# Reshaping a nanobody against a dehydratase activator

The target is (R)-2-hydroxyglutaryl-CoA dehydratase activating ATPase, and the binder is a 115-residue nanobody.

Target sequence: MSIYTLGIDVGSTASKCIILKDGKEIVAKSLVAVGTGTSGPARSISEVLENAHMKKEDMAFTLATGYGRNSLEGIADKQMSELSCHAMGASFIWPNVHTVIDIGGQDVKVIHVENGTMTNFQMNDKCAAGTGRFLDVMANILEVKVSDLAELGAKSTKRVAISSTCTVFAESEVISQLSKGTDKIDIIAGIHRSVASRVIGLANRVGIVKDVVMTGGVAQNYGVRGALEEGLGVEIKTSPLAQYNGALGAALYAYKKAAK

Starting nanobody: QLQLVESGGGLVQAGGSMRLSCAASRNIRNYFVGWHRQAPGKQRELVAKIDKRGTDYADSVKGRFTISRDNTKNTVYLQMNSLKVEDTAVYYCAAVDRDTGEDYWGQGTQVTVSS

Structure prediction before any mutation:
């Protein structure tokens, strides 16, 4: 009667799941803040099934995506590129999307989308600033919670330059600023602009076409999102579902496989 | 099922050159094709991609690496010049089907750059 599908996104820093009914209703979701190589994927699967009051056997099709998706061979029926799943998920959430900016734990992706299909993309290279991990490291150095960065940076009144070339160099620069007595709020705003600057570089190589949306865990940081909007000159949309976007895309592709 | 097989890796001295090949089991004209690399303990990163619009490169390899393809041989190449120790990694060929969104990966080939 109803077709239930499971989308699993095994990232480097988090494991996310979505159960979708008939390709349109999100029945349950889960997020475990550890990724590939940990118990995170198994825990997120158990949690989403428990949240839905369902068993794995109730899923007509299970599709895995994300960096660690191959670790689910034997559990998932199929694996797909995170790029493709992000394009599909974003098109479901935002029907007019043409540009997806996904800032994950260890990578950044900029994806151009037409009719739910990826038509171009860019990803960050090694050692690039602009990831959730970079923000985690900076928050630790500044002795603040990563969740407080946006509020603190919003209080900034002085422009402080932080390098966007690589994480190691940016760490040294933040430590130097602290040694000079620079206010943390101004350093944080500089960090947000540094992340944005790197992401803008990738976005320009793809080509920005509205609507522009932001996904991934960093989407919740309005300091980063605001810096991106300023630098690109466009509004950037997000959603409470932004962190689940890859898993949602996987569940949607799973539905397409199940429904034929 | 598209199969991708990388070859051409090995040991090379810094400043040297190497060419990687990715043989596909069928025509790859309608795919995004790229080379990724993964150094020990690091996340896999895209270094070069090719599609019908052209080629693109990561900043870290631009000017040193060249991606190309021969559609008659279903093969994609990565010419790597002026190699640095930091280029040491397992290099993977990957392709994404533009119509279905499905992706395929090779098993990887080791490139080791010694000083």
């Amino acid at each position: 009667m109803s077709i239930y599908t499971l989308g699993i996104d095994v990232g480097s820093t988090a494991s996310k799941c979505i159960i979708l009914k008939d390709g349109k209703e999100i029945v349950a979701k889960s997020l475990v803040a550890v990724g590939t190589g940990t118990s995170g994927p198994a825990r997120s699967i158990s949690e989403v099934l428990e949240n839905a009051h369902m068993k794995k056997e109730d899923m007509a099709f299970t599709l895995a995506t994300g960096y660690g998706r191959n670790s689910l061979e034997g559990i998932a029926d199929k694996q797909m590129s995170e790029l493709s799943c992000h394009a599909m998920g974003a098109s479901f959430i935002w029907p007019n999307v043409h540009t997806v900016i996904d800032i994950g734990g260890q990578d950044v992706k900029v994806i151009h989308v037409e009719n739910g299909t990826m038509t171009n993309f860019q990803m960050n290279d090694k050692c690039a600033a602009g990831t959730g991990r970079f923000l985690d490291v900076m928050a630790n150095i500044l002795e603040v919670k990563v969740s407080d960065l946006a509020e603190l940076g919003a209080k900034s009144t002085k422009r402080v330059a932080i390098s966007s070339t690589c994480t190691v160099f940016a760490e040294s620069e933040v430590i130097s600023q602290l040694s000079k007595g620079t206010d943390k709020i101004d350093i944080i705003a500089g960090i947000h602009r540094s992340v944005a600057s790197r992401v803008i570089g990738l976005a320009n190589r793809v080509g920005i076409v509205k609507d522009v949306v932001m996904t991934g865990g960093v989407a919740q940081n309005y300091g980063v999102r605001g810096a991106l909007e300023e630098g690109l000159g466009v509004e950037i949309k997000t959603s409470p579902l932004a962190q689940y976007n890859g898993a949602l895309g996987a569940a949607l592709y799973a539905y397409k496989k199940a429904a034929k | 099922q598209l199969q991708l097989v990388e070859s051409g890796g090995g040991l090379v001295q810094a400043g040297g050159s190497m060419r990687l090949s990715c043989a596909a089991s069928r025509n790859i004209r309608n795919y995004f094709v790229g080379w990724h690399r993964q150094a020990p303990g690091k996340q896999r990163e895209l270094v070069a991609k090719i599609d019908k619009r052209g080629t693109d490169y990561a900043d870290s390899v631009k000017g040193r690496f060249t991606i190309s393809r021969d559609n008659t041989k279903n093969t994609v190449y990565l010419q790597m010049n002026s190699l640095k120790v930091e280029d040491t990694a397992v290099y993977y060929c990957a392709a994404v089907d533009r119509d279905t969104g499905e992706d395929y990966w090779g098993q990887g080939t080791q490139v080791t750059v010694s000083s």

The site combines an uncharged strand, target Thr117 to Met123, with positive side chains including target Arg69, Lys78, Arg205 and Lys257. The nanobody meets it with its framework and three binding loops, CDR1 to CDR3.

Numbering is sequential along each chain, and residues belong to the binder unless labelled as the target's. Every structure and binding effect here is a computational prediction, not a measurement. Each round modifies the working design, the best so far.

## Round 1: p.Asp51Ser, p.Thr100Glu, p.Glu102Asp

Is this variant an improvement or a regression in binding?

Result: A predicted improvement, and the new working design.

In CDR3, the shorter Asp102 keeps the salt bridges to target Lys78 and Lys257, while Glu100 brings negative charge near target Lys256 and Lys257. Position 51 makes no steady contact either way. Framework Asp59 loses both a hydrogen bond and a like-charge encounter with target Asp125. Better charge matching may explain the gain, but no change is isolated.

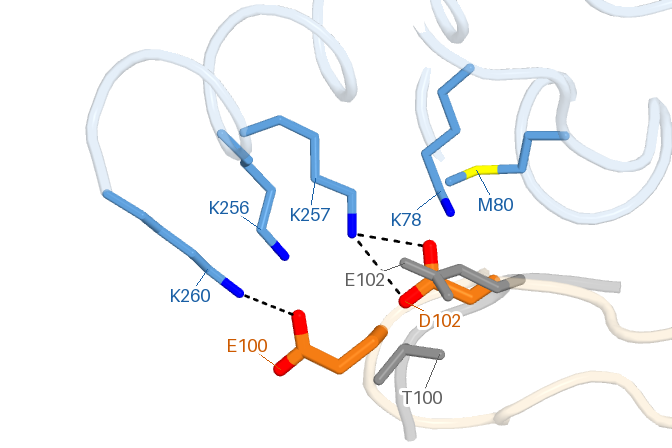
Changes p.Glu102Asp and p.Thr100Glu, old side chains gray and new orange, with target Lys78, Lys256 and Lys257 in blue. Here and below, any dashes link polar atoms that lie close in one sampled model; only those that persist from model to model count as bonds in the text.

## Round 2: p.Lys49Leu, p.Asp103Glu

How does this pair affect complex formation?

Result: It is predicted to be disfavoured, so neither change stays.

In CDR2, Leu49 still rests against target Phe121 but cannot make lysine's hydrogen bond to its backbone. In CDR3, Glu103 keeps the salt bridge to target Arg69, trading a hydrogen bond with target Ser81 for contact with target Met80. Either lost bond could matter.

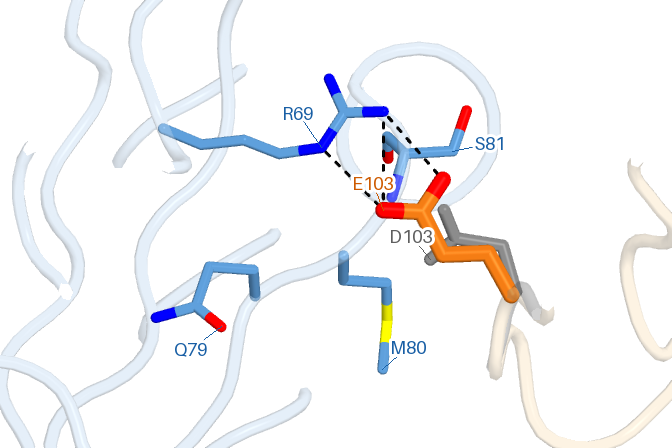
The change p.Asp103Glu beside target Arg69, Met80 and Ser81.

## Round 3: p.Asp56Glu, p.Tyr57Pro

Better binder, worse binder, or equivalent?

Result: Predicted to be about equivalent; the working design stands.

Glu56 in CDR2 reproduces aspartate's hydrogen bond to target Gln122 and salt bridge to target Arg205, so either acid seems to fit. Pro57 gives up only a glancing contact with that arginine.

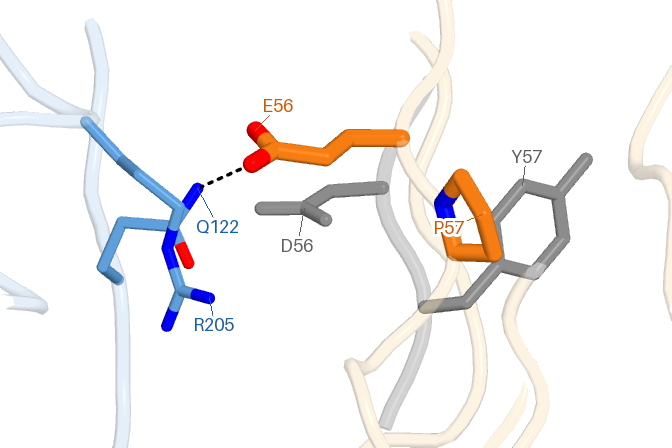
Changes p.Asp56Glu and p.Tyr57Pro with target Gln122 and Arg205.

## Round 4: p.Glu100Ile, p.Asp102Phe

Does binding improve or regress?

Result: A large predicted regression, and both are dropped.

Two hydrophobic side chains replace acids beside target lysines, removing the charge that paired with target Lys78 and Lys257. That is a plausible cause, though the variant cannot be placed reliably on the target.

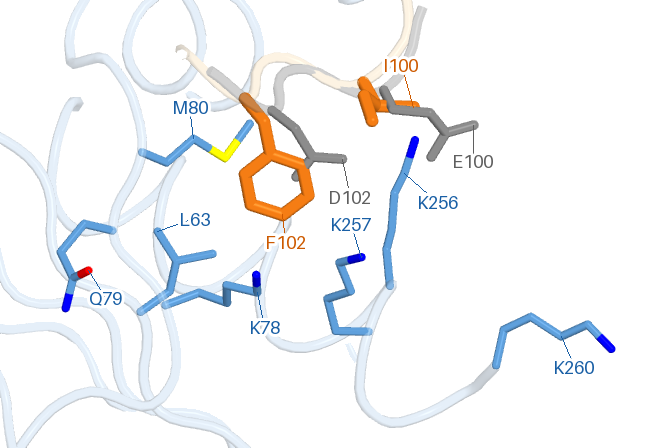
Changes p.Asp102Phe and p.Glu100Ile near target Lys78, Lys257 and Lys260.

## Round 5: p.Phe32Glu, p.Gly101Pro

What happens to complex formation?

Result: It is predicted to be strongly disfavoured; neither is kept.

Phe32 in CDR1 normally covers target Met118 to Phe121, and Gly101's backbone hydrogen-bonds to target Ser84. No dependable binding geometry emerges, but burying a charge or constraining the loop with proline could each be costly.

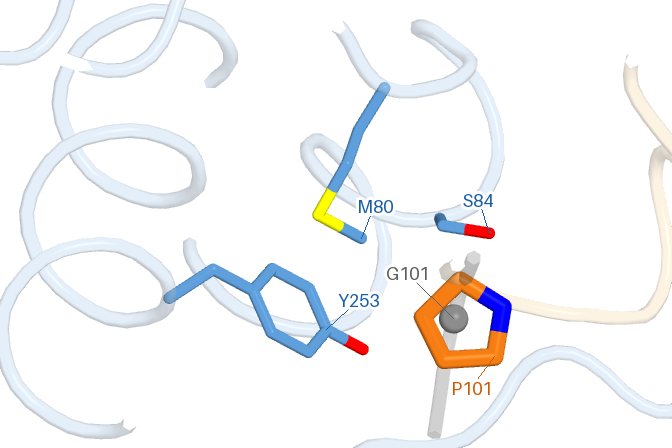
The change p.Gly101Pro with target Met80, Ser84 and Tyr253.

## Round 6: p.Asp56Gly, p.Asp99Ser, p.Asp103Gly

Is this binder better, worse, or equivalent?

Result: Far worse in prediction, and set aside.

Glycines cannot replace the salt bridges from Asp56 to target Arg205 and Asp103 to target Arg69, and may loosen the loops. Asp99 only grazes the target. The variant's own contacts remain uncertain.

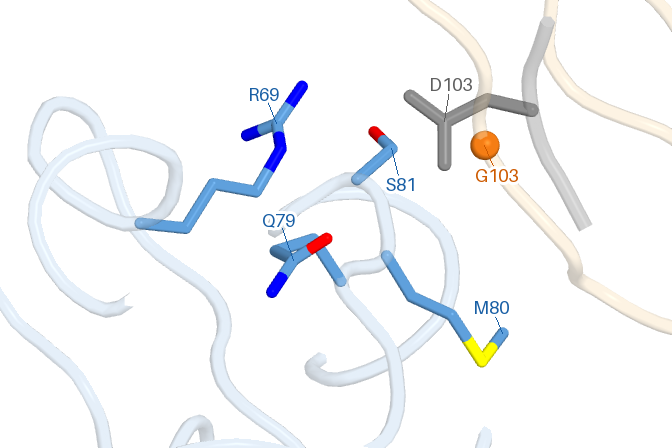
The change p.Asp103Gly near target Arg69 and Ser81.

## Round 7: p.Phe32Gln, p.Val96Leu

For binding, is this an improvement or a regression?

Result: A large computed regression; the working design stays.

Glutamine removes the aromatic ring lying along the target strand, while leucine enlarges a CDR3 residue that brushes target Ser84 and Met118. Without a convincing modelled complex, lost packing and crowding both remain possible.

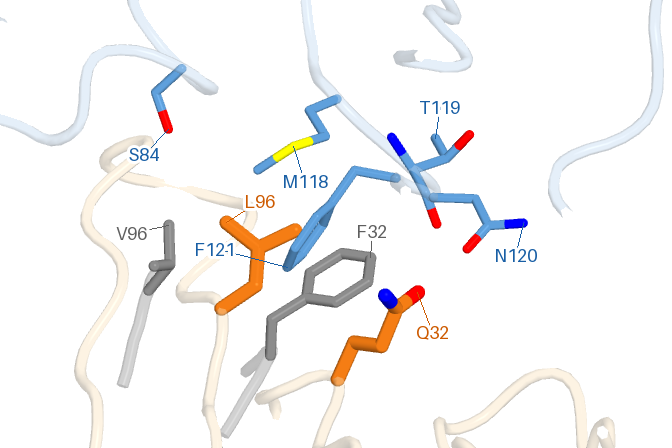
Changes p.Phe32Gln and p.Val96Leu with target Ser84 and Met118 to Phe121.

## Round 8: p.Arg53Leu, p.Arg98Ser, p.Asp103His

Does the complex form more or less readily?

Result: Much less readily, by prediction, so all three are discarded.

In the working design, Arg53 leans on target Asp103's distant neighbour along the site, the strand residue Asn120, and Arg98 skims the same strand. Histidine, mostly neutral, is a poor substitute for an acid facing target Arg69. That may be the main cost, but the new contacts are unresolved.

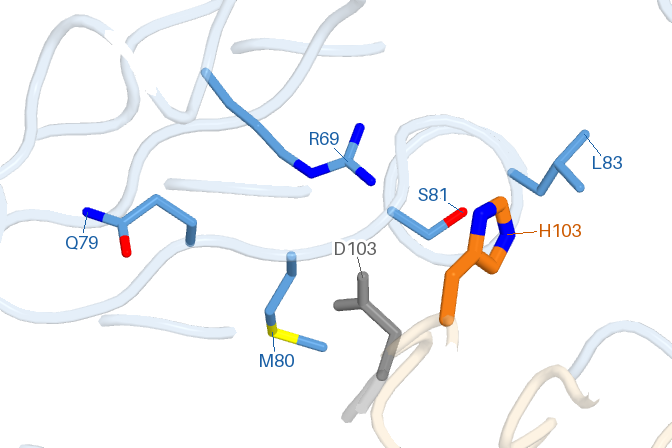
The change p.Asp103His beside target Arg69, Ser81 and Leu83.

## Round 9: p.Phe32Asp, p.Asp56Ser, p.Asp102Ser

Do these make a better, worse, or equivalent binder?

Result: A far worse predicted binder, which is not kept.

The ring at 32 disappears along with acids that pair with target Arg205, Lys78 and Lys257. No trustworthy arrangement emerges, and the three losses cannot be separated.

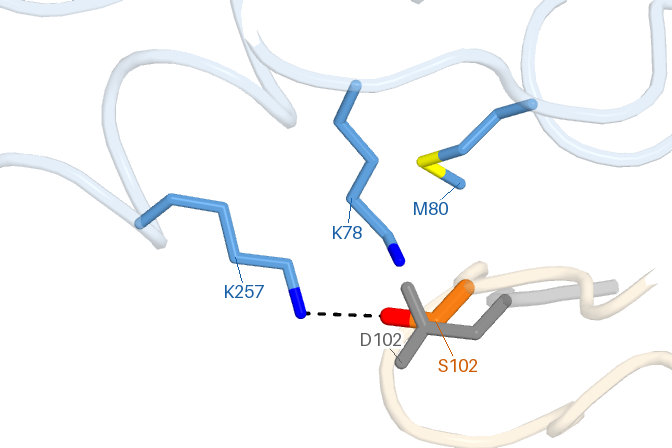
The change p.Asp102Ser with target Lys78, Met80 and Lys257.

## Round 10: p.Val96Ile, p.Asp103Glu

Is binding improved or set back?

Result: Improved in prediction, and both carry forward.

Isoleucine's extra carbon turns a light touch on target Met118 into packing. Glu103 again pairs with target Arg69 and lies against target Met80 and Ser81. Since it makes the same contacts in round 2, the accompanying changes probably explain the opposite outcomes.

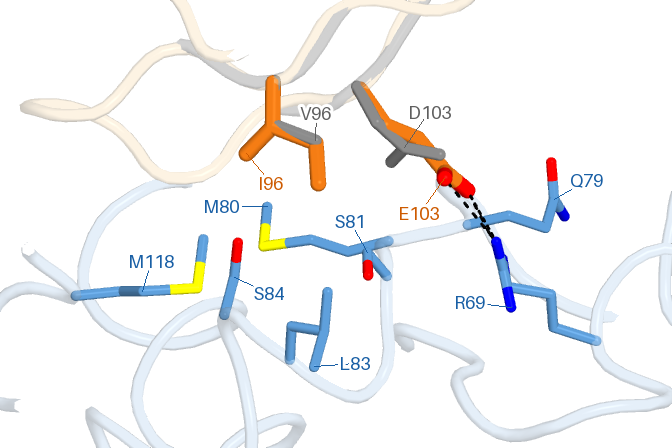
Changes p.Asp103Glu and p.Val96Ile with target Arg69, Met80 and Met118.

## Round 11: p.Asp99Ile, p.Glu100Gln, p.Glu103Ala

How does complex formation respond?

Result: It is expected to be strongly disfavoured; none is retained.

CDR3 loses three acids, including Glu100, now paired with target Lys260, and Glu103, the partner of target Arg69. The variant has no reliable placement, plausibly because it complements this positive surface less well.

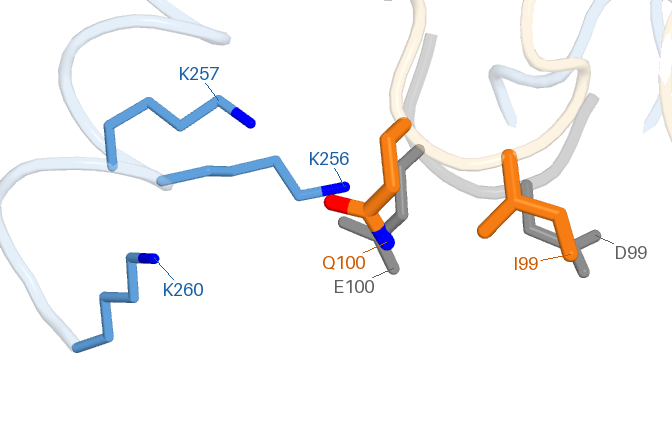
Changes p.Glu100Gln and p.Asp99Ile near target Lys256, Lys257 and Lys260.

## Round 12: p.Phe32Tyr, p.Arg53Ser

Better, worse, or equivalent as a binder?

Result: Predicted to be worse, so both are dropped.

Tyr32 gains hydrogen bonds to the backbone of target Thr119 and Asn120 but loses packing against the latter. Those bonds may not repay stripping water from the hydroxyl. Position 53 stays marginal, though its change could contribute.

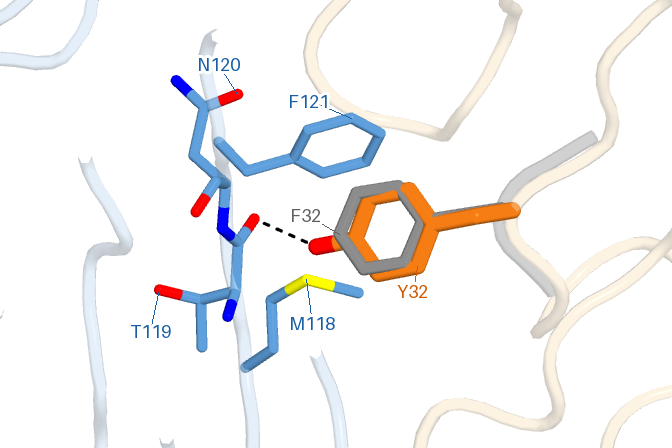
The change p.Phe32Tyr along target Met118 to Phe121.

## Round 13: p.Ala58Glu, p.Asp102Gln

Does this pair bring an improvement or a regression?

Result: A predicted regression, leaving the working design unchanged.

Glu58 in CDR2 newly reaches target Lys126. Neutral Gln102 exchanges the salt bridges to target Lys78 and Lys257 for a hydrogen bond to target Gln79's backbone, probably a poor trade.

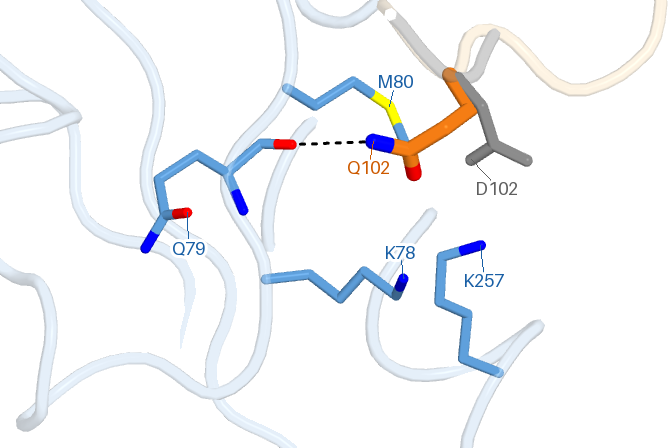
The change p.Asp102Gln with target Lys78, Gln79 and Lys257.

## Round 14: p.Ile28Val, p.Arg29Tyr, p.Arg98Ala

What is the effect on complex formation?

Result: It is predicted to be favoured, and all three join the working design.

CDR1 positions 28 and 29 make no steady contact before or after, and Ala98, like arginine, only skims the target strand. The contacts do not explain the gain, although shedding two positive charges might suit this site.

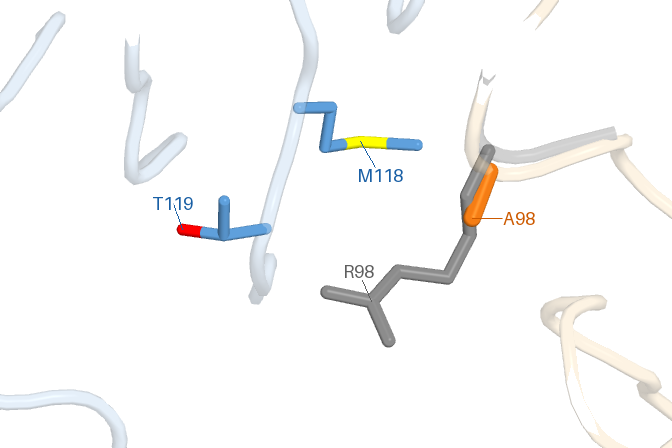
The change p.Arg98Ala near target Met118 and Thr119.

## Round 15: p.Phe32Ile, p.Arg53Thr, p.Ile96Val

Is the resulting binder better, worse, or equivalent?

Result: Computed to be far worse, and discarded.

Ile32 loses contact with target Asn120 and Val96 with target Ser81, while position 53 remains peripheral. Glu100's salt bridge also goes, and framework Arg37 approaches the like-charged target Lys126. Smaller hydrophobic side chains may fill this interface less well.

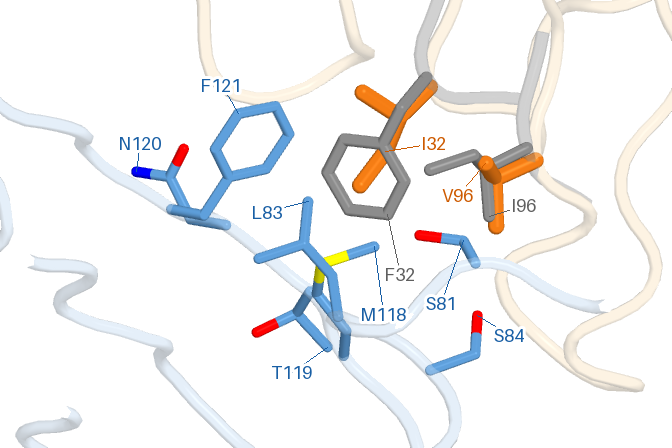
Changes p.Phe32Ile and p.Ile96Val with target Ser81, Met118 and Asn120.

## Round 16: p.Tyr57Asp, p.Gly101Leu, p.Asp102Glu

Does binding advance or regress?

Result: A large predicted regression; none carries forward.

Leu101 adds packing against target Ser84 and Met118, and Glu102 keeps both salt bridges while hydrogen-bonding to target Tyr253. Asp57 makes no steady contact. Elsewhere, Asp59 and Glu100 lose their bridges to target Arg205 and Lys260, suggesting a shifted fit that outweighs the added contacts.

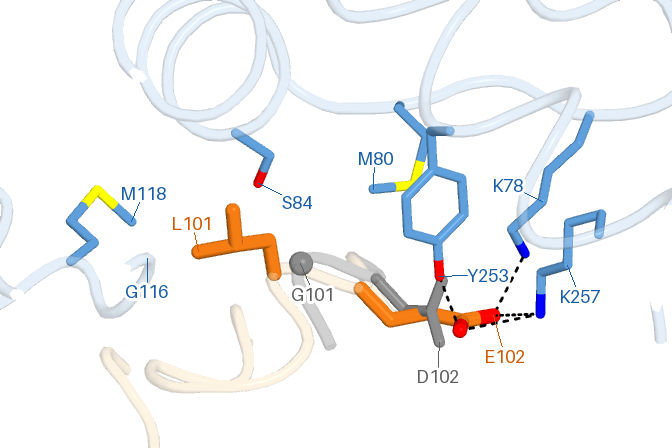
Changes p.Gly101Leu and p.Asp102Glu with target Lys78, Ser84, Met118 and Tyr253.

## Round 17: p.Phe32Asp, p.Glu100Gln, p.Gly101Arg

Is complex formation favoured or disfavoured?

Result: Strongly disfavoured in prediction, so the working design stands.

The variant removes the ring at 32, neutralises the partner of target Lys260 and puts a bulky positive residue near target lysines. Any of these could hurt, and its position on the target is uncertain.

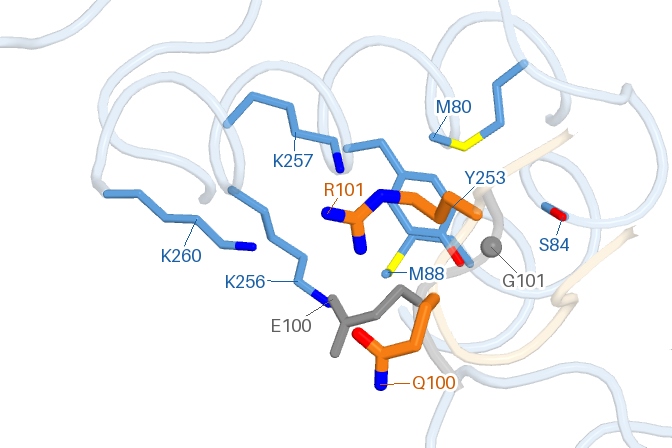
Changes p.Gly101Arg and p.Glu100Gln, laid onto the earlier design's pose, with target Ser84, Tyr253 and Lys260.

## The design after rounds 1, 10 and 14

The overall best design: QLQLVESGGGLVQAGGSMRLSCAASRNVYNYFVGWHRQAPGKQRELVAKISKRGTDYADSVKGRFTISRDNTKNTVYLQMNSLKVEDTAVYYCAAIDADEGDEYWGQGTQVTVSS

It carries p.Ile28Val, p.Arg29Tyr, p.Asp51Ser, p.Val96Ile, p.Arg98Ala, p.Thr100Glu, p.Glu102Asp and p.Asp103Glu. It is predicted to bind far better than the start, with moderate confidence in the modelled interface.

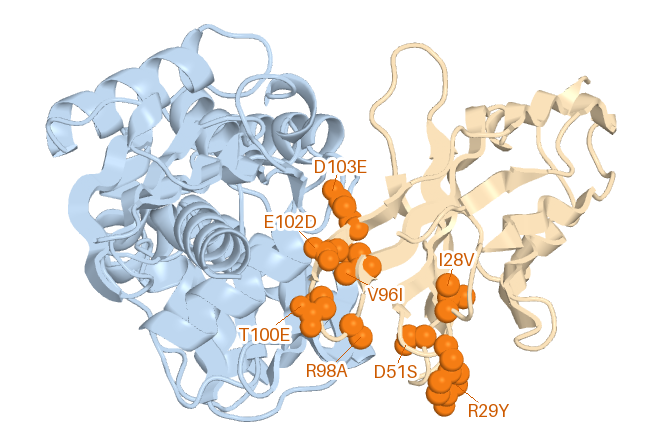
The final complex, target pale blue and binder pale orange, with side chains that differ from the start as orange spheres.

## What this target wants

The predictions favour an acidic CDR3: Glu100 facing target Lys260, Asp102 pairing with target Lys78 and Lys257, and Glu103 meeting target Arg69. They also favour close hydrophobic packing, with Phe32 along the target strand and Ile96 against target Met118, and a small Gly101 beside target Ser84. Polar support comes from Lys49 and Asp56 at the strand and Asp59 at target Arg205.

Because changes always come in groups, these preferences are inferences. Still, the predictions argue against replacing Phe32, enlarging Gly101 or removing the negative charge at 102 or 103: every variant that does so fares worse.